The target is a tetratricopeptide repeat protein: MDSYDAFRKAEELLDSRYPRDAVRVVRRVLDEEPGNAAAWELLGRAHFAAAQLKPAEDAFRRLIELEPTSGWAHTALGLALDRQSRPDEAATMHRLATAMGESPRDTTRVDLVEHDHRD

The starting antibody Fv has heavy (HC) and light (LC) chains, each numbered sequentially: VH: QVQLVQSGAEVKKPGSSVKVSCKASGYTFTTYTMNWVRQAPGQGLEYLGIILALYDVINYNEKFKGRVTITADKSTSTAYMELSSLRSEDTAVYYCARDAPRSGSSDYVFAVWGQGTMVTVSS VL: DVVMTQSPLSLPVTLGQPASISCRSSQSLLDLDGKSSLYWFQQRPGQSPRRLIYQASNRASGVPDRFSGSGSGTDFTLKISRVEAEDVGVYYCMQDIQEPDTFGQGTKLEIK

Backbone model:
């Protein structure tokens, strides 16, 4: 299975409520593509969904190294820290995310994610 | 038309096993998750586990440690839930429920339910 | 496990009047997409459960607009603006932020 197929499978597993299996599959992508920001994001999402909060934090910090102006990545880190009862560190991340969410470059991506369907 | 049709009611003795079937129609069975949930008389809903037949992956609620087995038969589009070492507390209606596919207008979790299967455990 | 606590557990309502059901979680249900992983289900007498609300506030397809969900984090509310006879049943909240999925105890809505 190549990295594209593995990435798609991990997405399907996470969307199907199999976060632990998604973790295993997306790690195969990262073994081949350690600089793949989308794969680090997916790993963080999968760990967060599995309530594996320290690994989720680590993945989101890695994502921030790759995308330092991502408001979403800072929000994700803040949420992982909140659930670890680290409110001061989380507040710092949320403030950074707010500052980055005012960027015109990121509003289109935020709009696509936030403007999902209302049924 | 999407349907989930479950097997009929069962009466079982303590210590035995029961296997409930859930036959799916009107969609591609293997690409949607199938959940199992139960409801004791006069009680609330309790999650048992989930299967995705496409990848043959299964997760169980840890509470049922080794007593629940969830399987699927792809050729008949049928999911199964087997509960072993039955006790009177296992008397309940057992439901299968499918998640909706991810799409623009689709719901996610527990979108379509089977009619339920009453399992009565009595001596 | 995440504990889901509903109130009231029994809700007698006069036909045509509003109803409100509260659900509280033992931890935040706020997910990475900015939405809360909170769902509402309706179970009419003798029927299977039916999903009403997903992600705290989104009505499922085919659900009348008299049903609305609100709240974020740990405190959530289901409202019925005008109770109709067909709304009799038990209402459950459920979380999907972490395994296993857990349900509230249920709120039995009855016409007075």
């Amino acid at each position: 299975m190549d990295s594209y197929d593995a990435f798609r499978k991990a997405e399907e597993l996470l969307d199907s409520r199999y976060p632990r299996d998604a973790v295993r599959v997306v790690r195969r992508v990262l073994d081949e593509e350690p600089g793949n920001a989308a794969a680090w994001e997916l790993l963080g999402r999968a760990h967060f969904a599995a309530a594996q909060l320290k690994p989720a934090e680590d993945a989101f910090r890695r994502l921030i190294e790759l995308e330092p102006t991502s408001g979403w990545a800072h929000t994700a880190l803040g949420l992982a820290l909140d659930r670890q009862s680290r409110p001061d560190e989380a507040a710092t991340m949320h403030r950074l995310a707010t500052a980055m969410g005012e960027s015109p470059r990121d509003t289109t991506r935020v709009d696509l994610v936030e403007h999902d369907h209302r049924d | 038309q999407v349907q989930l049709v479950q097997s009929g009611a069962e009466v079982k003795k303590p210590g035995s096993s029961v296997k409930v079937s859930c036959k799916a129609s009107g969609y591609t069975f293997t690409t949607y998750t199938m959940n199992w949930v139960r409801q004791a008389p006069g009680q609330g809903l309790e999650y048992l586990g989930i299967i995705l037949a496409l990848y043959d992956v299964i997760n169980y609620n840890e509470k049922f440690k080794g007593r629940v087995t969830i399987t699927a038969d792809k050729s008949t589009s049928t999911a199964y839930m087997e509960l072993s070492s039955l006790r009177s507390e296992d008397t309940a209606v057992y439901y299968c429920a499918r998640d909706a596919p991810r799409s623009g207008s689709s719901d996610y979790v527990f979108a379509v339910w089977g009619q339920g299967t009453m399992v009565t455990v009595s001596s | 496990d995440v504990v889901m606590t509903q109130s009231p557990l029994s809700l007698p309502v006069t036909l045509g009047q509003p109803a409100s059901i509260s659900c509280r979680s033992s931890q935040s249900l706020l997910d990475l997409d900015g939405k809360s992983s909170l769902y509402w289900f309706q179970q009419r007498p003798g029927q299977s459960p039916r999903r009403l609300i997903y992600q705290a506030s989104n009505r499922a397809s085919g659900v009348p607009d008299r049903f609305s969900g609100s709240g974020s984090g740990t405190d959530f509310t289901l409202k019925i603006s005008r109770v109709e006879a067909e709304d009799v049943g038990v209402y459950y909240c459920m979380q999907d932020i972490q395994e296993p999925d857990t349900f509230g105890q249920g709120t039995k809505l009855e016409i007075k």

All structures and binding effects here are computed estimates, untested by experiment.

Is the variant with HC I50L, V109A and F110I a gain, a loss or neutral for binding?

Prediction: A large loss. In the starting design, HC Ile50 rests against target Arg17 and Tyr18, while HC Val109 and Phe110 graze Arg17. Reshaping all three may loosen the fit there, but the variant cannot be placed reliably. The starting design remains the current lead.

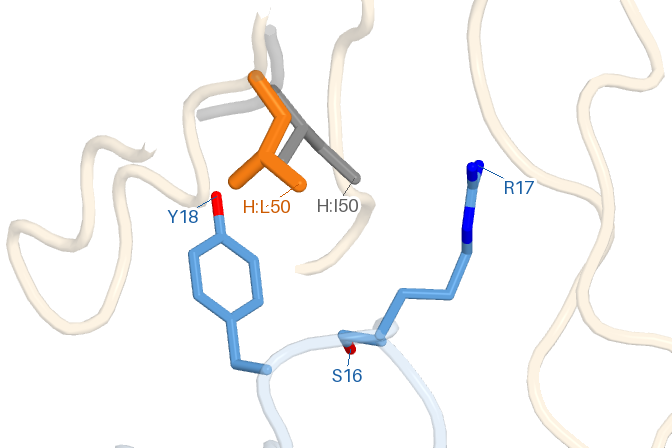
HC I50L overlaid on the earlier pose near target Ser16, Arg17 and Tyr18, with the old side chain gray, the new orange and the target blue. Only one of the repeated predictions is pictured each time, with dashes for its possible hydrogen bonds; the text follows the consensus of the predictions, so the two can differ.

Should I expect HC T33W and R102Y to boost binding?

Prediction: No, expect a steep decline. HC Thr33 sits against target Ser16, and HC Arg102 brushes target Asp15. Tryptophan may be too bulky for threonine's place, although no dependable pose emerges to confirm that.

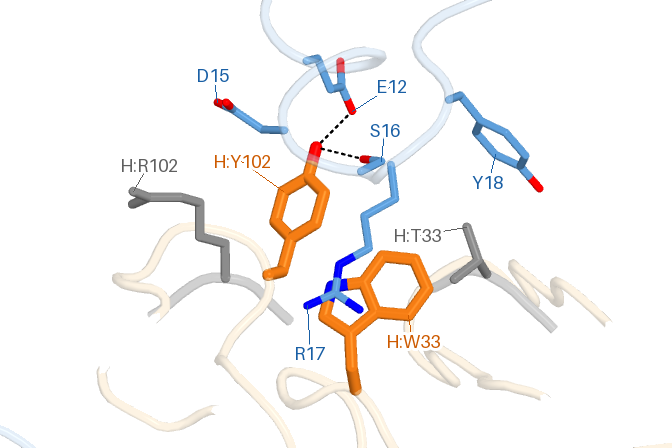
HC T33W and R102Y with target Glu12, Asp15, Ser16, Arg17 and Tyr18.

Does the variant with HC S103R and G104K bind less or more avidly than the current lead?

Prediction: More avidly. Neither original CDR-H3 residue holds a steady contact. HC Arg103 now forms salt bridges with target Glu11 and Asp15, while HC Lys104 stays unengaged. The pose shifts, breaking LC Asp96's bridge to target Arg17, but positive charge near the acidic patch plausibly compensates. Both substitutions are kept.

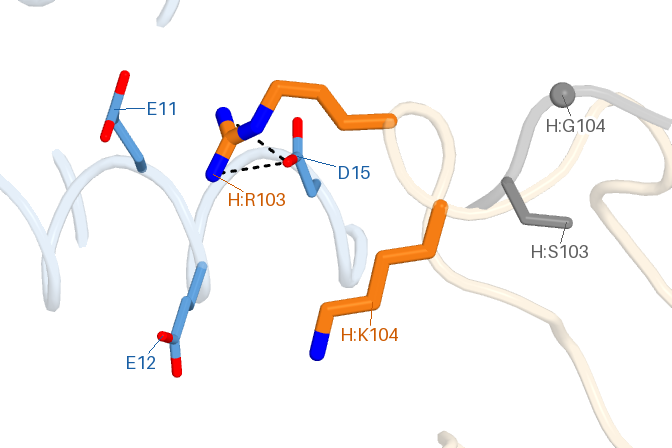
HC S103R and G104K with target Glu11, Glu12 and Asp15.

Can you tell me whether HC F110R with LC D33E improves or worsens binding?

Prediction: Worsens it. HC Arg110 brings a like charge close to target Arg17, and LC Glu33 loses the salt bridge that aspartate makes with target Arg45. The shifted pose also breaks HC Arg103's bridge to target Asp15. New contacts, including a bridge from LC Glu99 to Arg17, apparently fall short.

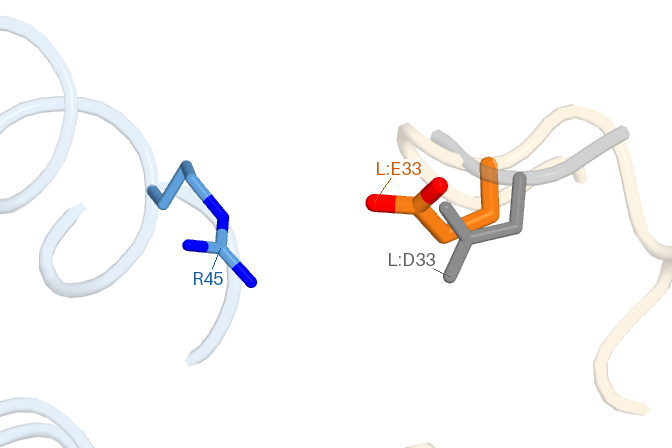
LC D33E with target Arg45.

Before I order LC D31L with G34Q, does the pair hurt binding?

Prediction: Yes, binding suffers. LC Leu31, like the aspartate, only skims target Phe48 and Leu79, while LC Gln34 gains packing against target Thr75 and Pro104. The binder shifts, restoring LC Asp96's bridge to target Arg17 but losing LC Asp33's to target Arg45 and LC Leu32's backbone hydrogen bond to target Trp72. Disturbing CDR-L1 may outweigh the gains.

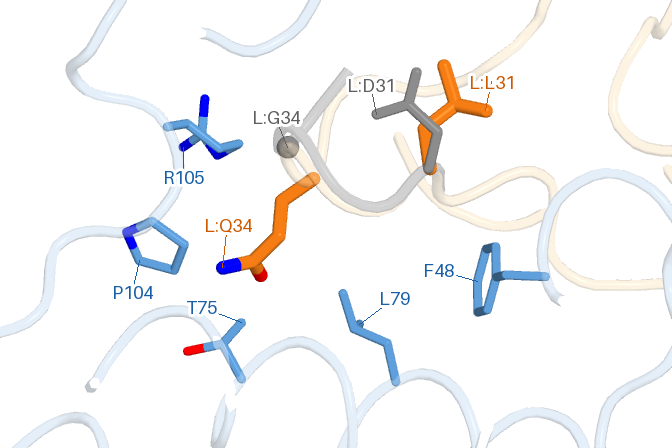
LC D31L and G34Q with target Phe48, Thr75, Leu79, Pro104 and Arg105.

Any binding benefit from HC I58F, N59Y and R103E?

Prediction: None, they are a serious liability. The variant has no trustworthy pose, so explanations are tentative. HC Glu103 would likely repel target Glu11 and Asp15, the arginine's partners, and two new rings could crowd target Tyr18.

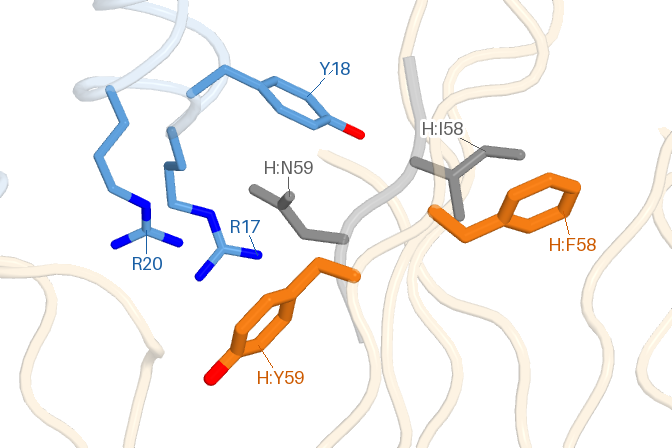
HC I58F and N59Y overlaid on the earlier pose near target Arg17, Tyr18 and Arg20.

Would you label HC T33S, A53S and L54K together as gain, loss or neutral?

Prediction: Gain. HC Ser33 hydrogen-bonds to the backbone of target Ser16, where threonine only packs. HC Lys54 lies against target Glu12 and forms a salt bridge, whereas leucine hardly reaches it. HC position 53 stays unengaged. The new polar contacts probably explain the gain, and all three substitutions join the current lead.

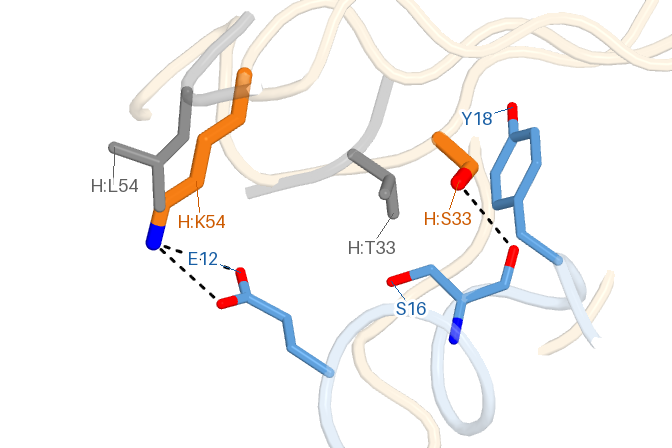
HC T33S and L54K with target Glu12, Ser16 and Tyr18.

Should I expect a boost from LC L32Y, N58Q and D101E?

Prediction: No, expect a decline. LC Leu32 nestles among target Arg45, Phe48, Phe60, Ala76 and Leu79. Tyrosine occupies this largely hydrophobic pocket too, but loses the backbone hydrogen bond to target Trp72, and LC Asp33's bridge to Arg45 breaks. The larger ring may displace the loop. LC Glu101 retains the bridge to target Arg17, and LC Gln58 makes no lasting contact.

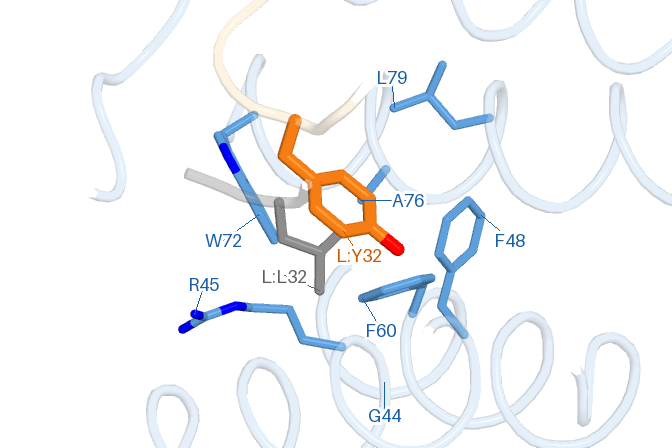
LC L32Y with target Arg45, Phe48, Phe60, Trp72, Ala76 and Leu79.

May I ask whether the HC R102D, LC L32M variant binds less or more avidly than the current lead?

Prediction: Far less avidly. LC Met32 preserves the pocket contacts. HC Asp102, however, loses arginine's light touch on target Asp15, and HC Ser33's hydrogen bond disappears as the pose shifts. Repulsion between the aspartates is plausible, though the contacts do not fully explain so large a drop.

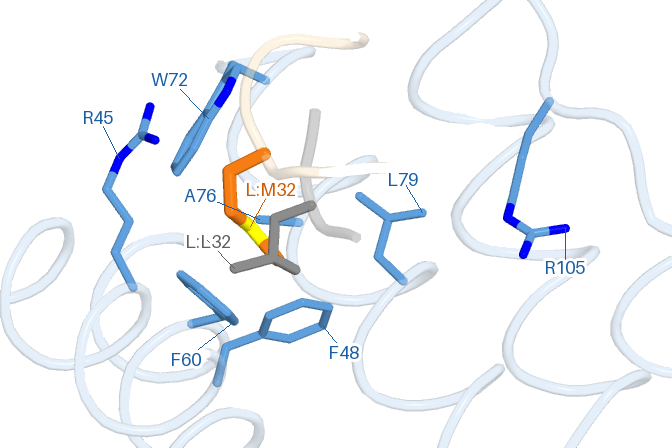
LC L32M with target Arg45, Phe48, Phe60, Trp72, Ala76 and Leu79.

Does HC V109L with LC D96A improve or worsen binding?

Prediction: Improves it. HC Leu109 packs against target Arg17, as valine does in the current lead, and LC position 96 remains a marginal neighbor. The pose shifts, but the contacts offer no clear explanation; leucine may simply fit more snugly. Both substitutions are carried forward.

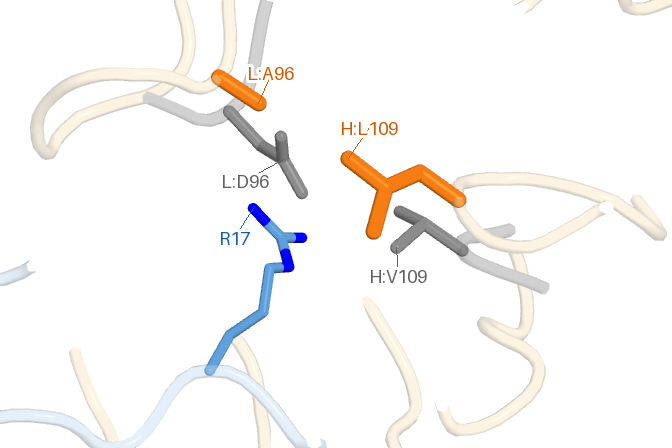
HC V109L and LC D96A with target Arg17.

Before HC S105N, HC L109Y and LC D101M go on the order sheet, do they hurt binding?

Prediction: Yes, binding suffers. HC Tyr109 and LC Met101 both lie against target Arg17, but methionine cannot replace aspartate's salt bridge, a likely cost. Backbone hydrogen bonds from HC Val57 to target Tyr18 and HC Arg102 to target Asp15 also vanish. HC Tyr47 gains a hydrogen bond to Arg17, and HC Asn105 stays unengaged.

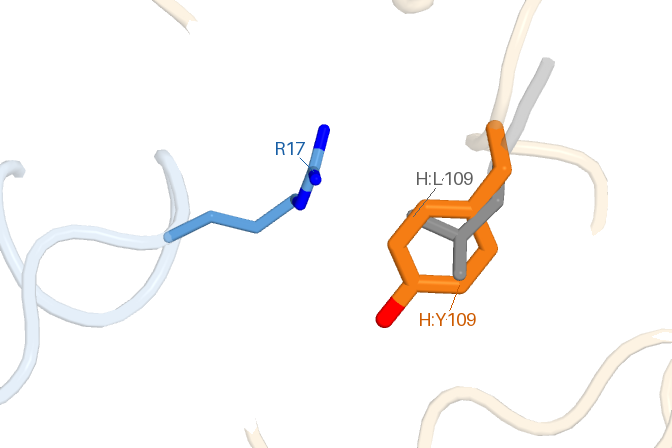
HC L109Y with target Arg17.

Any benefit from HC S33D, N59L and R102Y?

Prediction: None, they are a major liability. In the current lead, these positions hydrogen-bond to the backbone of target Ser16, Arg17 and Asp15, respectively. Leucine lacks asparagine's polar group, and the other changes make the binder more negative near an acidic patch. Either could matter, but the variant's placement is too uncertain to tell.

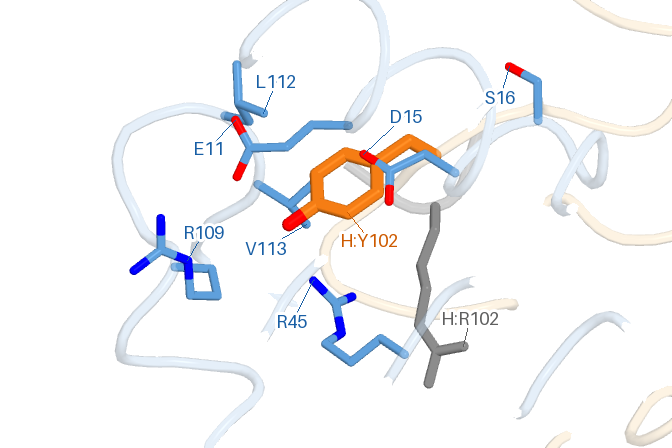
HC R102Y overlaid on the earlier pose near target residues including Glu11, Asp15, Ser16 and Arg45.

Is the variant with HC N59Q, S106R and F110Q a gain, a loss or neutral?

Prediction: Loss. HC Gln59 keeps asparagine's contacts with target Arg17 and Tyr18, HC Arg106 finds no steady partner, and HC Gln110 only grazes Arg17. The shifted pose loses HC Val57's backbone hydrogen bond to Tyr18, which may account for the decline.

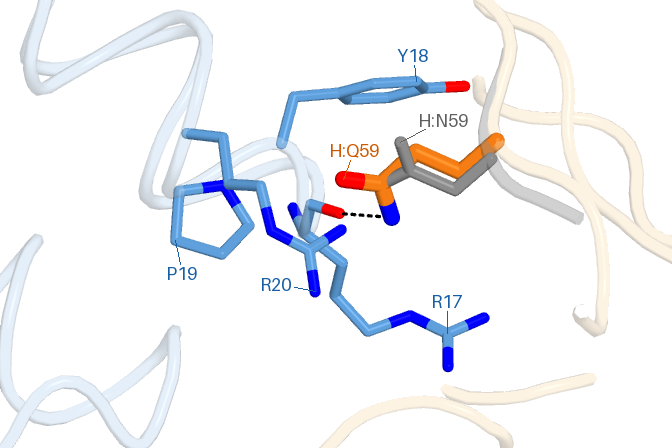
HC N59Q with target Arg17, Tyr18, Pro19 and Arg20.

Should I expect HC S33T and P101K to boost binding?

Prediction: No, expect a decline. HC Thr33 trades the hydrogen bond to target Ser16 for simple packing, and HC Lys101 makes no stable contact. HC Arg102 also loses its backbone bond to target Asp15, perhaps because proline helps shape CDR-H3.

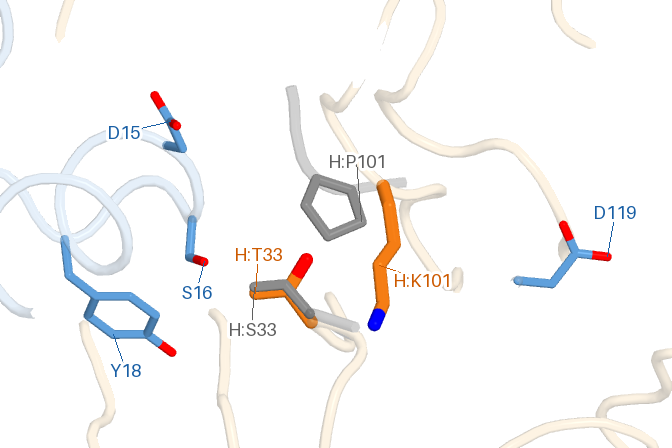
HC S33T and P101K with target Asp15, Ser16, Tyr18 and Asp119.

The best design, predicted to bind far better than the start, carries HC T33S, A53S, L54K, S103R, G104K and V109L, plus LC D96A: VH: QVQLVQSGAEVKKPGSSVKVSCKASGYTFTTYSMNWVRQAPGQGLEYLGIILSKYDVINYNEKFKGRVTITADKSTSTAYMELSSLRSEDTAVYYCARDAPRRKSSDYLFAVWGQGTMVTVSS VL: DVVMTQSPLSLPVTLGQPASISCRSSQSLLDLDGKSSLYWFQQRPGQSPRRLIYQASNRASGVPDRFSGSGSGTDFTLKISRVEAEDVGVYYCMQAIQEPDTFGQGTKLEIK

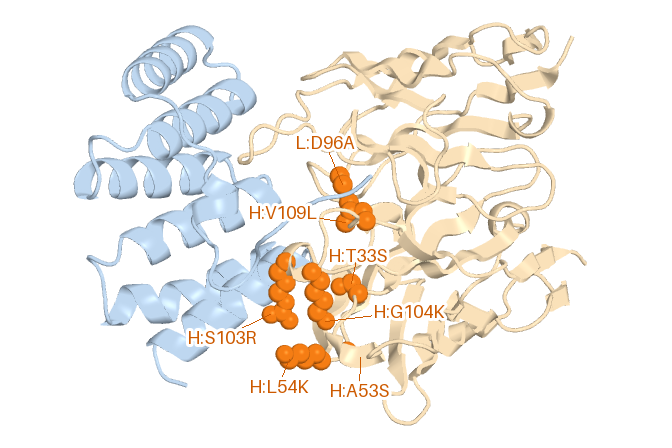
The final complex, with the target pale blue, the binder pale orange and substituted side chains as orange spheres.

The predictions favor surrounding target Arg17 with acids at HC 99 and LC 101, hydrogen bonds from HC Asn35 and Asn59, and packing from HC Ile50, Tyr108 and Leu109. Aliphatic CDR-H2 residues hold target Tyr18 through packing and backbone hydrogen bonds, while leucine at LC 32 suits the pocket around target Phe48.

They also favor a small hydroxyl side chain at HC 33, HC Lys54 and Tyr55 against target Glu12, and basic residues at HC 102 to 104, although Arg103's salt bridges do not persist in the final model.

Because substitutions come in groups, individual cautions are inferences: avoid acids at HC 102 or 103, positive charge beside target Arg17, bulky rings at HC 33, HC 59 or LC 32, and changes that cost backbone hydrogen bonds.